Biochemist: What surface of the target does this binder cover, and what are we starting from?

Structural biologist: A helical face of a DUF465 domain-containing protein from Desulfomicrobiaceae, where exposed leucines lie among glutamates and arginines. The binder is a 126-residue nanobody that reaches it through CDR3 and CDR1. The structures and binding effects we discuss are all computed, not measured.

Biochemist: Here is the target: MSTPNANASASNPDTTIVHLEREIAAFEHEQAQLLSRIRELRDAEAADSTLSHAAEIFALQQEKLRLDTEILFRRNKIRLLQSQWA

And the starting nanobody, our first working design: QVQLVESGGGLVQAGGSLRLSCAVSGRISDRRAMGWFRQAPGKEREFVATIAWDDGSTLYADSVKGRFTISRDTAKNMVFLQMNSLKIEDTALYYCAVGLRLSGSLRRSPSLYLYWGQGTQVTVSS

Backbone model:
């Protein structure tokens, strides 16, 4: 098993920044998927005026906004860690 | 990147049982739901069952309620569908999917599932 020293190394700002960057990239990828699905649903509504996907679109938009918050939080943490080492 | 691989499909006699498995690679956050959907030839994809990743709460299509059970193993990143008392009309390609953890009937909507497996065939014979 890895040592307690590996855990101390895991709190190293460079390792933490890389983790945060990977999380941001994963969130951004998911946001692209959410936006693409919203576009599909809006196109379906435009093609058939009797359809409504309002509830689905709202849910996808709310998740996109939640991910905005997750990304902002992680970007701010990176800025703080970088300023402590600069 | 989430990838899903279904297994456990096959040929079974009416009244029989099968257990489907779905292995999920990549991150599954507490804000996700896992679903099983099915599609028979010439028909639209239909909701079967869904389970919330965070608390394990479930929803079922009326046509499978009491016969099918969805479950999850969060340690193994797996989702299962136990199918009992199978009927000829259960014949379909069964898909595992990952979507948004939502309350109510929205968890039934395939539009809210962003990642899909390739499917596993279930064939029920008389």
């Amino acid at each position: 098993m890895s040592t307690p020293n590996a855990n101390a190394s895991a709190s190293n700002p460079d390792t933490t920044i890389v983790h945060l960057e990977r999380e941001i990239a994963a969130f951004e990828h998911e946001q692209a998927q959410l936006l693409s699905r919203i576009r599909e649903l809006r196109d379906a509504e435009a093609a058939d005026s009797t359809l409504s996907h309002a509830a689905e679109i709202f849910a996808l938009q709310q998740e996109k906004l939640r991910l905005d918050t997750e990304i902002l939080f992680r970007r701010n943490k990176i800025r703080l860690l970088q300023s402590q080492w600069a | 990147q989430v990838q899903l691989v279904e297994s456990g499909g096959g040929l079974v006699q009416a009244g029989g049982s099968l257990r489907l498995s779905c292995a999920v690679s990549g991150r599954i956050s507490d804000r996700r739901a896992m679903g099983w959907f099915r599609q028979a030839p010439g028909k639209e994809r239909e909701f079967v069952a869904t389970i919330a990743w965070d608390d394990g709460s479930t929803l079922y299509a009326d046509s499978v309620k009491g016969r099918f059970t969805i479950s999850r193993d969060t340690a193994k990143n797996m989702v299962f569908l136990q199918m009992n008392s199978l009927k000829i009309e259960d014949t379909a390609l069964y898909y595992c999917a990952v979507g948004l953890r939502l309350s109510g009937s929205l968890r039934r909507s395939p539009s809210l599932y962003l990642y899909w497996g390739q499917g596993t065939q279930v064939t029920v014979s008389s």

Numbering runs sequentially along each chain, with no antibody scheme. The first step swaps in R31E, L114R and Y115N. Where does that land relative to the working design?

Structural biologist: Far below it in predicted binding. The binder's R31, in CDR1, lies against the target's R66. In CDR3, L114 rests on target L34 and R37, while Y115 grazes H29, E30 and Q33. The variant has no reliable pose, so I can't divide the blame among the swaps.

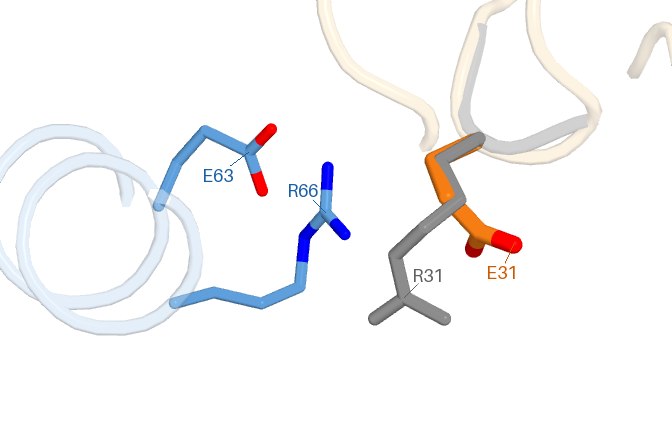
R31E near target E63 and R66, overlaid on the earlier pose, with the old side chain gray, the new one orange and target residues blue. Each close-up shows one of several predicted models, with close polar atoms joined by dashes; only those that persist from model to model count as bonds in the text.

Biochemist: I only have budget for improvements. Does S111G with L112V and Y115S qualify?

Structural biologist: It qualifies; predicted binding goes up, and this becomes the working design. All are CDR3 swaps. G111 gives up serine's contact with target L41 but keeps the backbone hydrogen bond to R37. V112 stays on E56 and leaves L60, and S115 gains a hydrogen bond to Q33. Binder L100 and S109 also pick up packing on target A59 and E56, respectively. Smaller side chains may let the loop settle better, though no swap can take the credit alone.

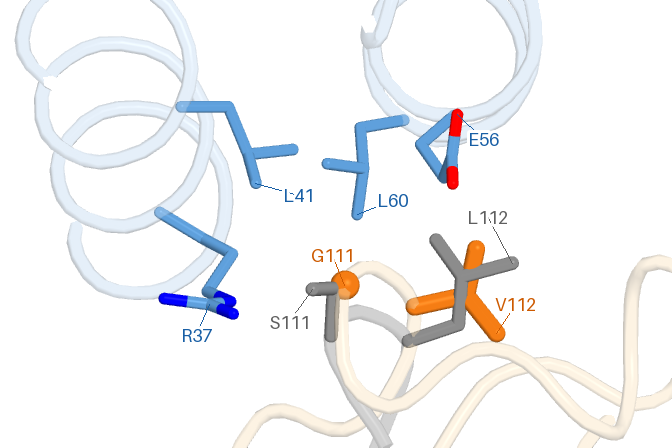
S111G and L112V with target R37, L41, E56 and L60.

Biochemist: Give me a call on L102I, G111D and S115H: keep, cut or indifferent?

Structural biologist: Cut; predicted binding is far worse. In the working design, CDR3's L102 covers target A59, G111 bonds to R37 and S115 to Q33. The swaps change shape, charge and size at once, and no convincing complex emerges to show which matters.

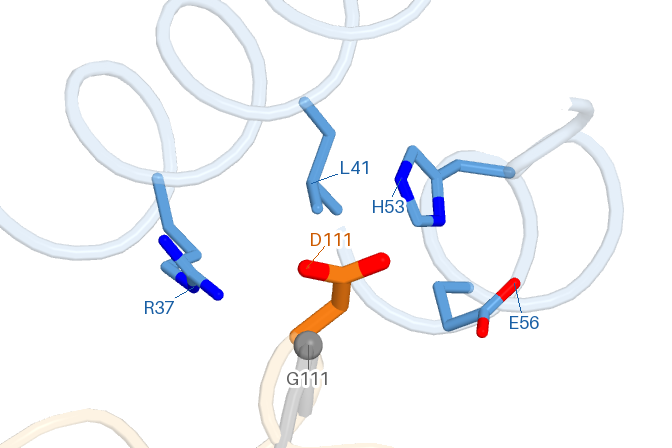
G111D overlaid on the earlier pose, near target R37, L41, H53 and E56.

Biochemist: I'm deciding whether to order R31Y. Should it bind better or worse?

Structural biologist: Better, by the prediction, so it joins the working design. The binder's arginine presses against target R66, putting positive charges side by side. Tyrosine still lies against R66 but is neutral, and an aromatic ring is a good partner for arginine. Keeping the packing while removing the repulsion probably explains the gain.

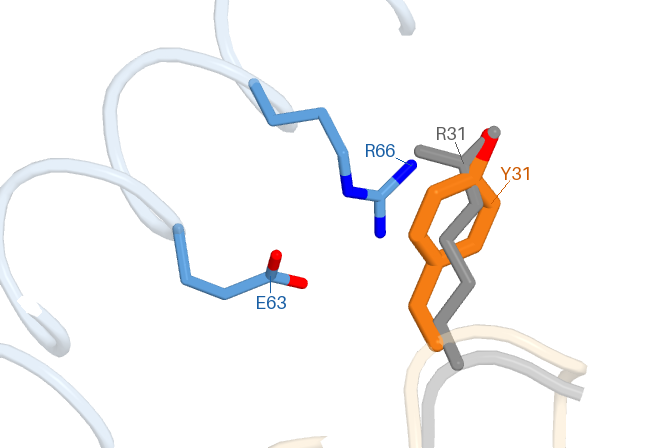
R31Y beside target E63 and R66.

Biochemist: Where do L106I, G111D and L114E together put us?

Structural biologist: Far below the working design, as modelled. CDR3's L106 sits on target A55 and E56, G111 bonds to R37, and L114 lies on L34 and R37. The variant yields no dependable pose. Acids near R37 might look attractive, but this combination shows no benefit from them.

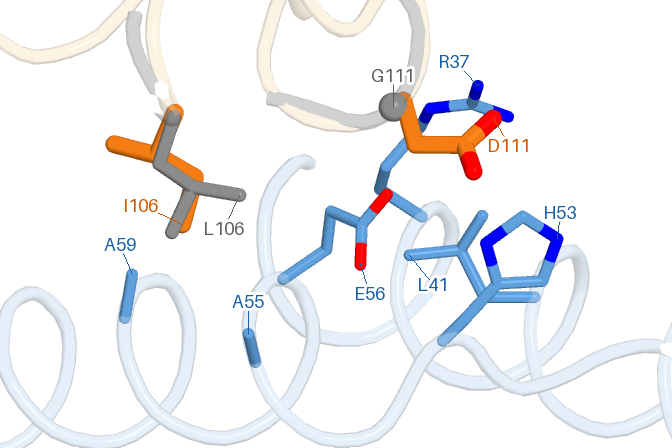
L106I and G111D overlaid on the earlier pose, with target R37, L41, H53, A55, E56 and A59.

Biochemist: Does S109Y earn a place in my budget?

Structural biologist: It doesn't; predicted binding falls sharply. S109, in CDR3, nestles against target E56 and hydrogen-bonds to it. With tyrosine, the binder can't be placed with confidence. Both residues offer a hydroxyl, but tyrosine holds it much farther from the backbone, on a ring that may not fit.

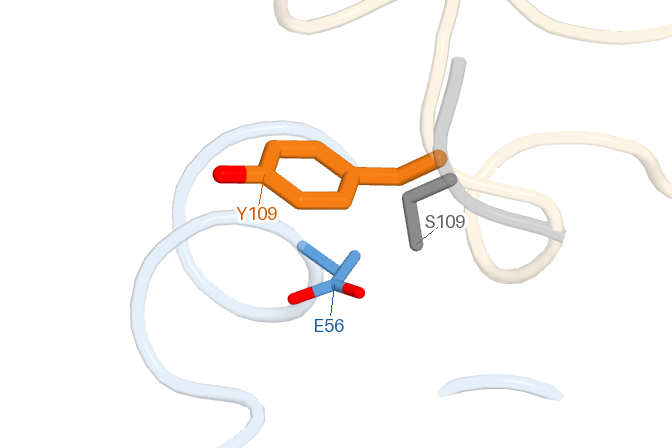
S109Y next to target E56.

Biochemist: What's your call on G111D by itself?

Structural biologist: Cut; the model makes it far worse. Glycine's backbone bond to target R37 gives way to no trustworthy pose at all. Serine also made that bond, so a side chain is allowed, but aspartate may crowd the site or be repelled by target E56. This swap could be enough to explain both earlier combinations containing it.

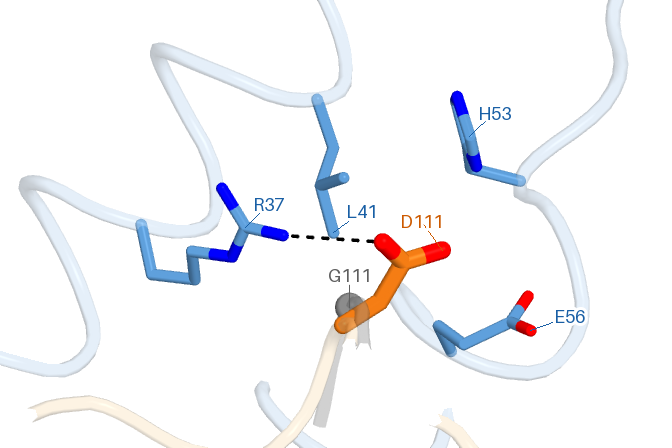
G111D among target R37, L41, H53 and E56.

Biochemist: If I order L106W, should I expect better or worse binding?

Structural biologist: Much worse, on the prediction. The binder's leucine lies against target A55 and E56, whereas the tryptophan variant finds no reliable placement. My inference is that this part of the helix suits a moderate aliphatic side chain and can't accommodate a broad, rigid indole.

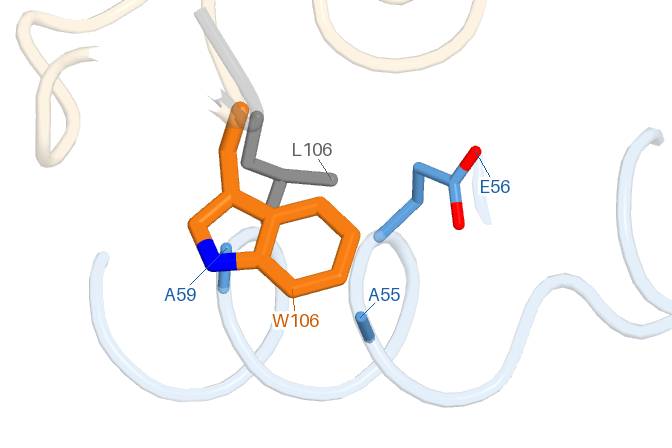
L106W overlaid on the earlier pose, by target A55, E56 and A59.

Biochemist: Where does L114Y land?

Structural biologist: About on par in predicted binding, so the working design keeps leucine. Tyrosine preserves the packing on target L34 and R37, extends it to E30 and Q33, and hydrogen-bonds to E30. There is evidently room for a ring, but the added contacts bring no clear gain, perhaps because burying polar groups has its own cost.

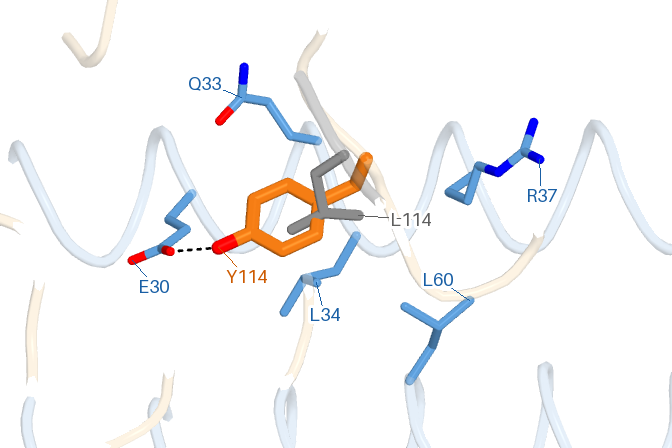
L114Y with target E30, Q33, L34, R37 and L60.

Biochemist: Is R32H an improvement I can spend money on?

Structural biologist: No; computed binding drops steeply. R32, in CDR1, forms salt bridges with target E30 and E63, despite the like charge of R66 nearby. Histidine is shorter and mostly neutral, so it probably can't span those acids, and the variant has no convincing pose.

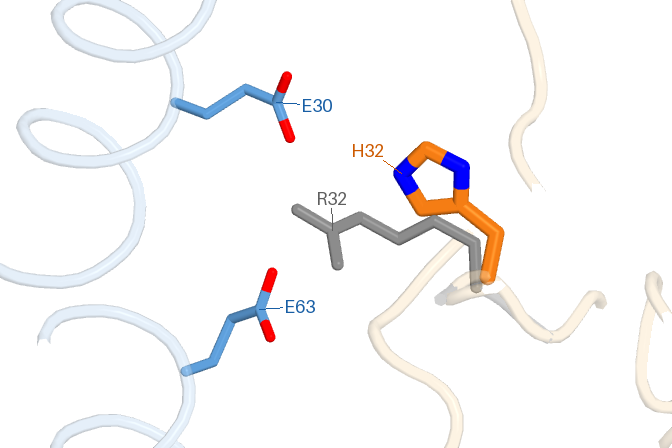
R32H overlaid on the earlier pose, with target E30 and E63.

Biochemist: Keep, cut or indifferent on Y31R, D54S and P110E?

Structural biologist: Cut; it is predicted to be far worse. Y31R restores the positive charge against target R66. Binder position 54, in CDR2, has no lasting target contact before or after, and position 110, in CDR3, only brushes R37 either way. Repulsion likely contributes, and losing proline might loosen the loop, but the contacts don't explain so large a fall.

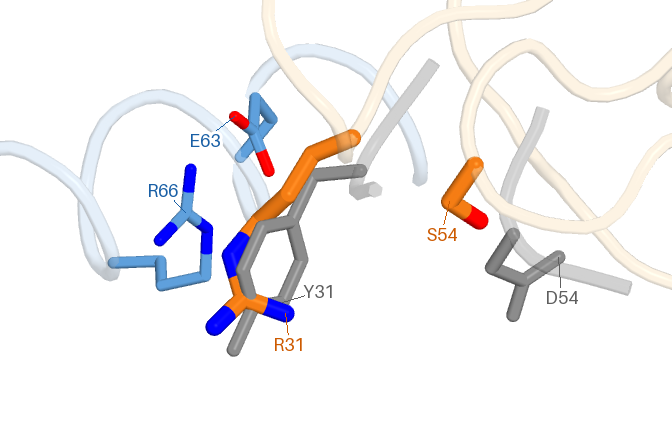
Y31R and D54S, with target E63 and R66 drawn.

Biochemist: And if I order Y31R and P110E with S105D, better or worse?

Structural biologist: Worse; modelled binding drops, though less steeply. Again the binder's R31 meets target R66, and E110 hardly reaches R37, making no salt bridge. CDR3 position 105 has no stable contact as serine or aspartate. The returning like charge is the visible liability, though the other swaps may contribute.

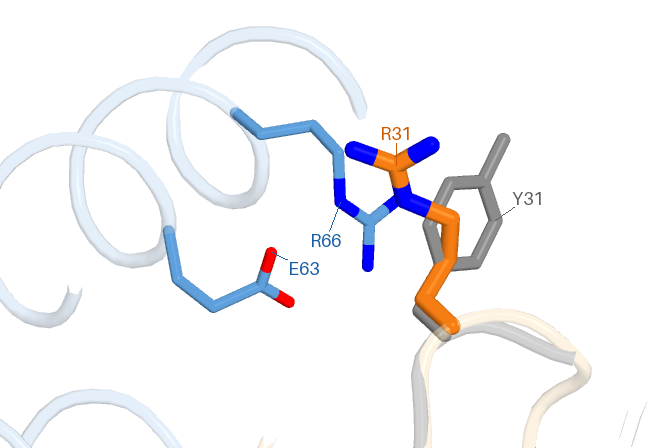
Y31R against target R66, with E63 nearby.

Biochemist: Where does Y31R with S57D and S115Y fall?

Structural biologist: Below the working design in the prediction. Besides the renewed repulsion with target R66, binder position 115 trades its hydrogen bond to Q33 for simple packing on it. Position 57, in CDR2, makes no persistent contact with either side chain. Either reversal of an earlier swap could account for the decline.

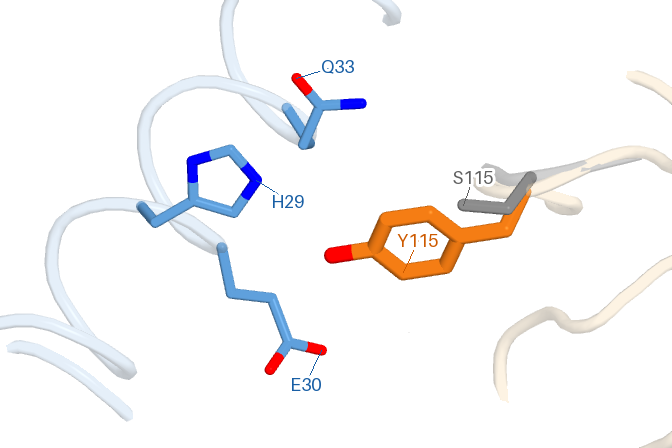
S115Y near target H29, E30 and Q33.

Biochemist: Does L100F qualify for the budget?

Structural biologist: It doesn't; predicted binding goes down a long way. CDR3's L100 fits against target A59, L60 and E63. Phenylalanine keeps L60 but otherwise lies on E30, Q33, L34 and R37. Binder Y31 gains target F27, and R32 bonds to Q33 and escapes R66. However, R32 loses its salt bridge to E63, and binder L106 comes off E56. The ring seems to win new contacts by disturbing more valuable ones.

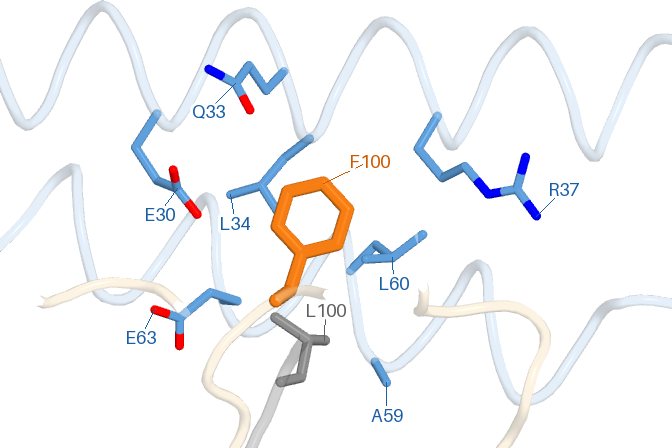
L100F amid target E30, Q33, L34, R37, A59, L60 and E63.

Biochemist: Your call on Y31T, R32G and L102W?

Structural biologist: Cut; computed binding is far worse, with no credible pose. The swaps remove the ring on target R66 and the arginine bridging E30 and E63, and put a bulky group where leucine covers A59. Losing the salt bridges may suffice, but the effects aren't separated.

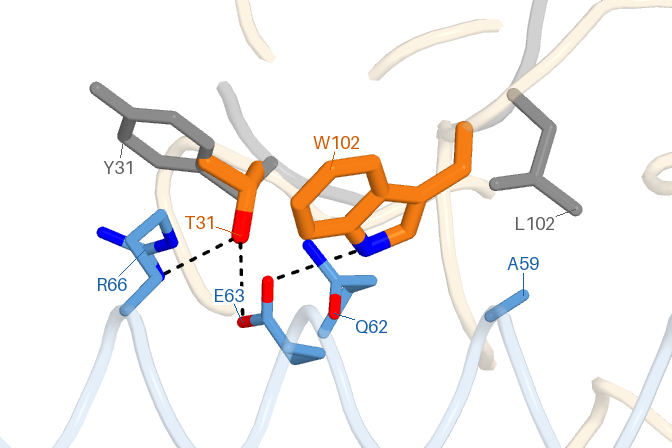
L102W and Y31T with target A59, Q62, E63 and R66.

Biochemist: Would an order of R32V get me better or worse binding?

Structural biologist: Far worse, according to the model, which can't settle on a pose. Valine has neither the reach nor the charge to replace arginine's salt bridges with target E30 and E63. As with histidine, any relief from nearby R66 apparently fails to compensate.

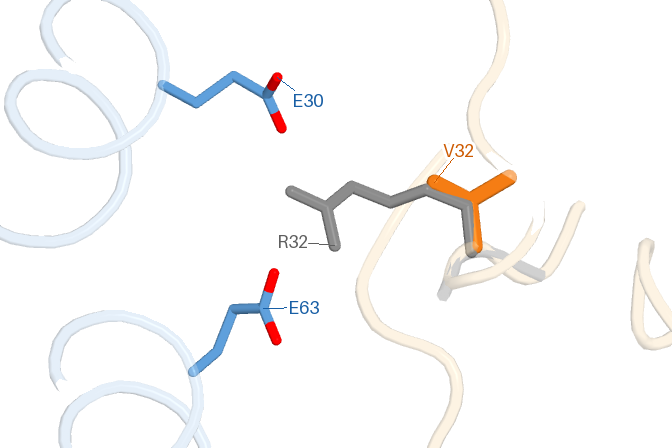
R32V overlaid on the earlier pose, near target E30 and E63.

Biochemist: Where does L114R land on its own?

Structural biologist: Far below the working design in predicted binding. Leucine's packing on target L34 and R37 is replaced by no dependable arrangement. Since tyrosine is tolerated, size alone is an unlikely cause; more probably, a positive charge sits badly against hydrophobic L34 and positive R37. That may also explain the first step.

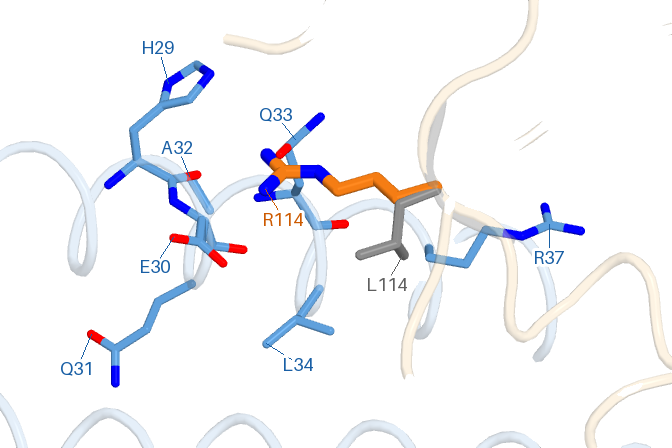
L114R overlaid on the earlier pose, along the target helix bearing E30, Q33, L34 and R37.

Biochemist: Does R32N meet my bar of improving binding?

Structural biologist: It doesn't; predicted binding is far lower. The salt bridges to target E30 and E63 disappear, asparagine finds no lasting contact, and the binder shifts position. Polarity alone seems insufficient, which suggests that arginine's length and charge help anchor the pose.

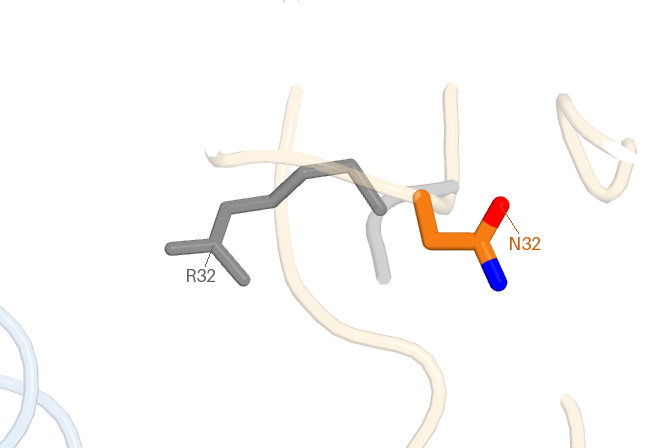
R32N with the old binder overlaid on the new pose, and no target residue close enough to draw.

Biochemist: Keep, cut or indifferent on L100F, L102A and L106I?

Structural biologist: Cut; modelled binding is far worse. The binder moves, with F100 holding target L60 but trading A59 and E63 for Q33 and L34. A102 only skims A59 and E63, while I106 keeps A55 and E56 and adds A59. Binder S29 bonds to target E30, and Y31 reaches F27 and bonds to E70. Yet R32, though clear of R66, again loses E63, and L114 leaves L34. This resembles L100F alone, so the accompanying swaps offer no rescue.

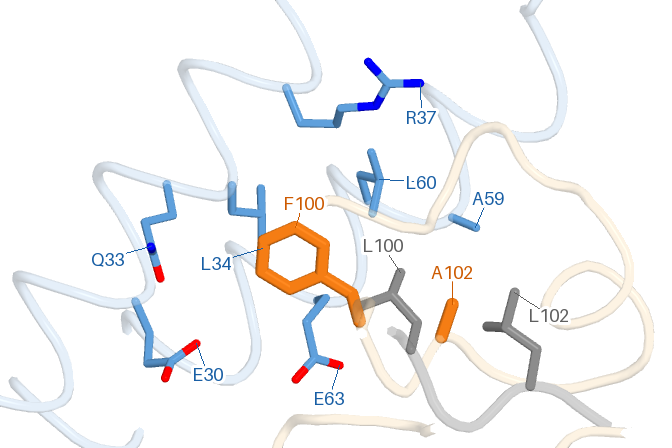
L100F and L102A with target E30, Q33, L34, R37, A59, L60 and E63.

Biochemist: Which design comes out best overall?

Structural biologist: The one carrying R31Y, S111G, L112V and Y115S. It is predicted to bind far better than the start, with a confidently modelled interface that also includes a hydrogen bond from framework Q1 to target H29.

Its sequence is: QVQLVESGGGLVQAGGSLRLSCAVSGRISDYRAMGWFRQAPGKEREFVATIAWDDGSTLYADSVKGRFTISRDTAKNMVFLQMNSLKIEDTALYYCAVGLRLSGSLRRSPGVYLSWGQGTQVTVSS

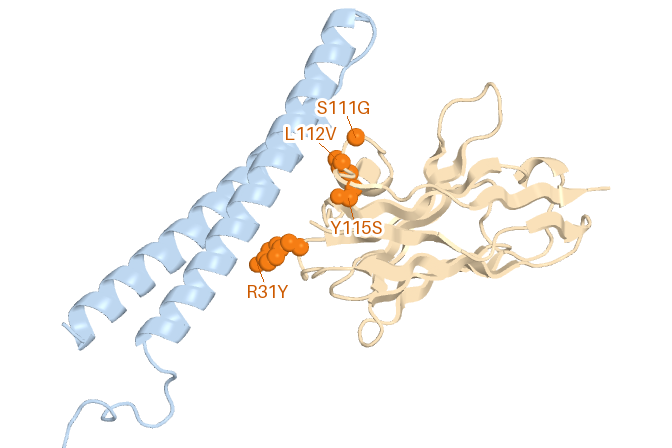
The final complex, with the target pale blue, the binder pale orange and side chains that differ from the start shown as orange spheres.

Biochemist: So what does this target want from a binder?

Structural biologist: The predictions favor arginine at binder position 32, bridging target E30 and E63, and a neutral aromatic at 31 against R66. They favor leucines along the helical face: 100 on A59, L60 and E63, 102 on A59, and 106 on A55 and E56. Position 114, over L34 and R37, takes leucine or tyrosine about equally.

Elsewhere in CDR3 they favor small residues: serine at 109 bonding to E56, glycine at 111 with its backbone bonded to R37, valine at 112 on E56, and serine at 115 bonding to Q33. The last three are supported as a group.

They argue against giving up R32, placing positive charge at 31 or 114, putting aspartate at 111, or forcing rings into 100, 106 or 109. Extra contacts are not expected to help when they displace the salt bridges and leucine packing already there.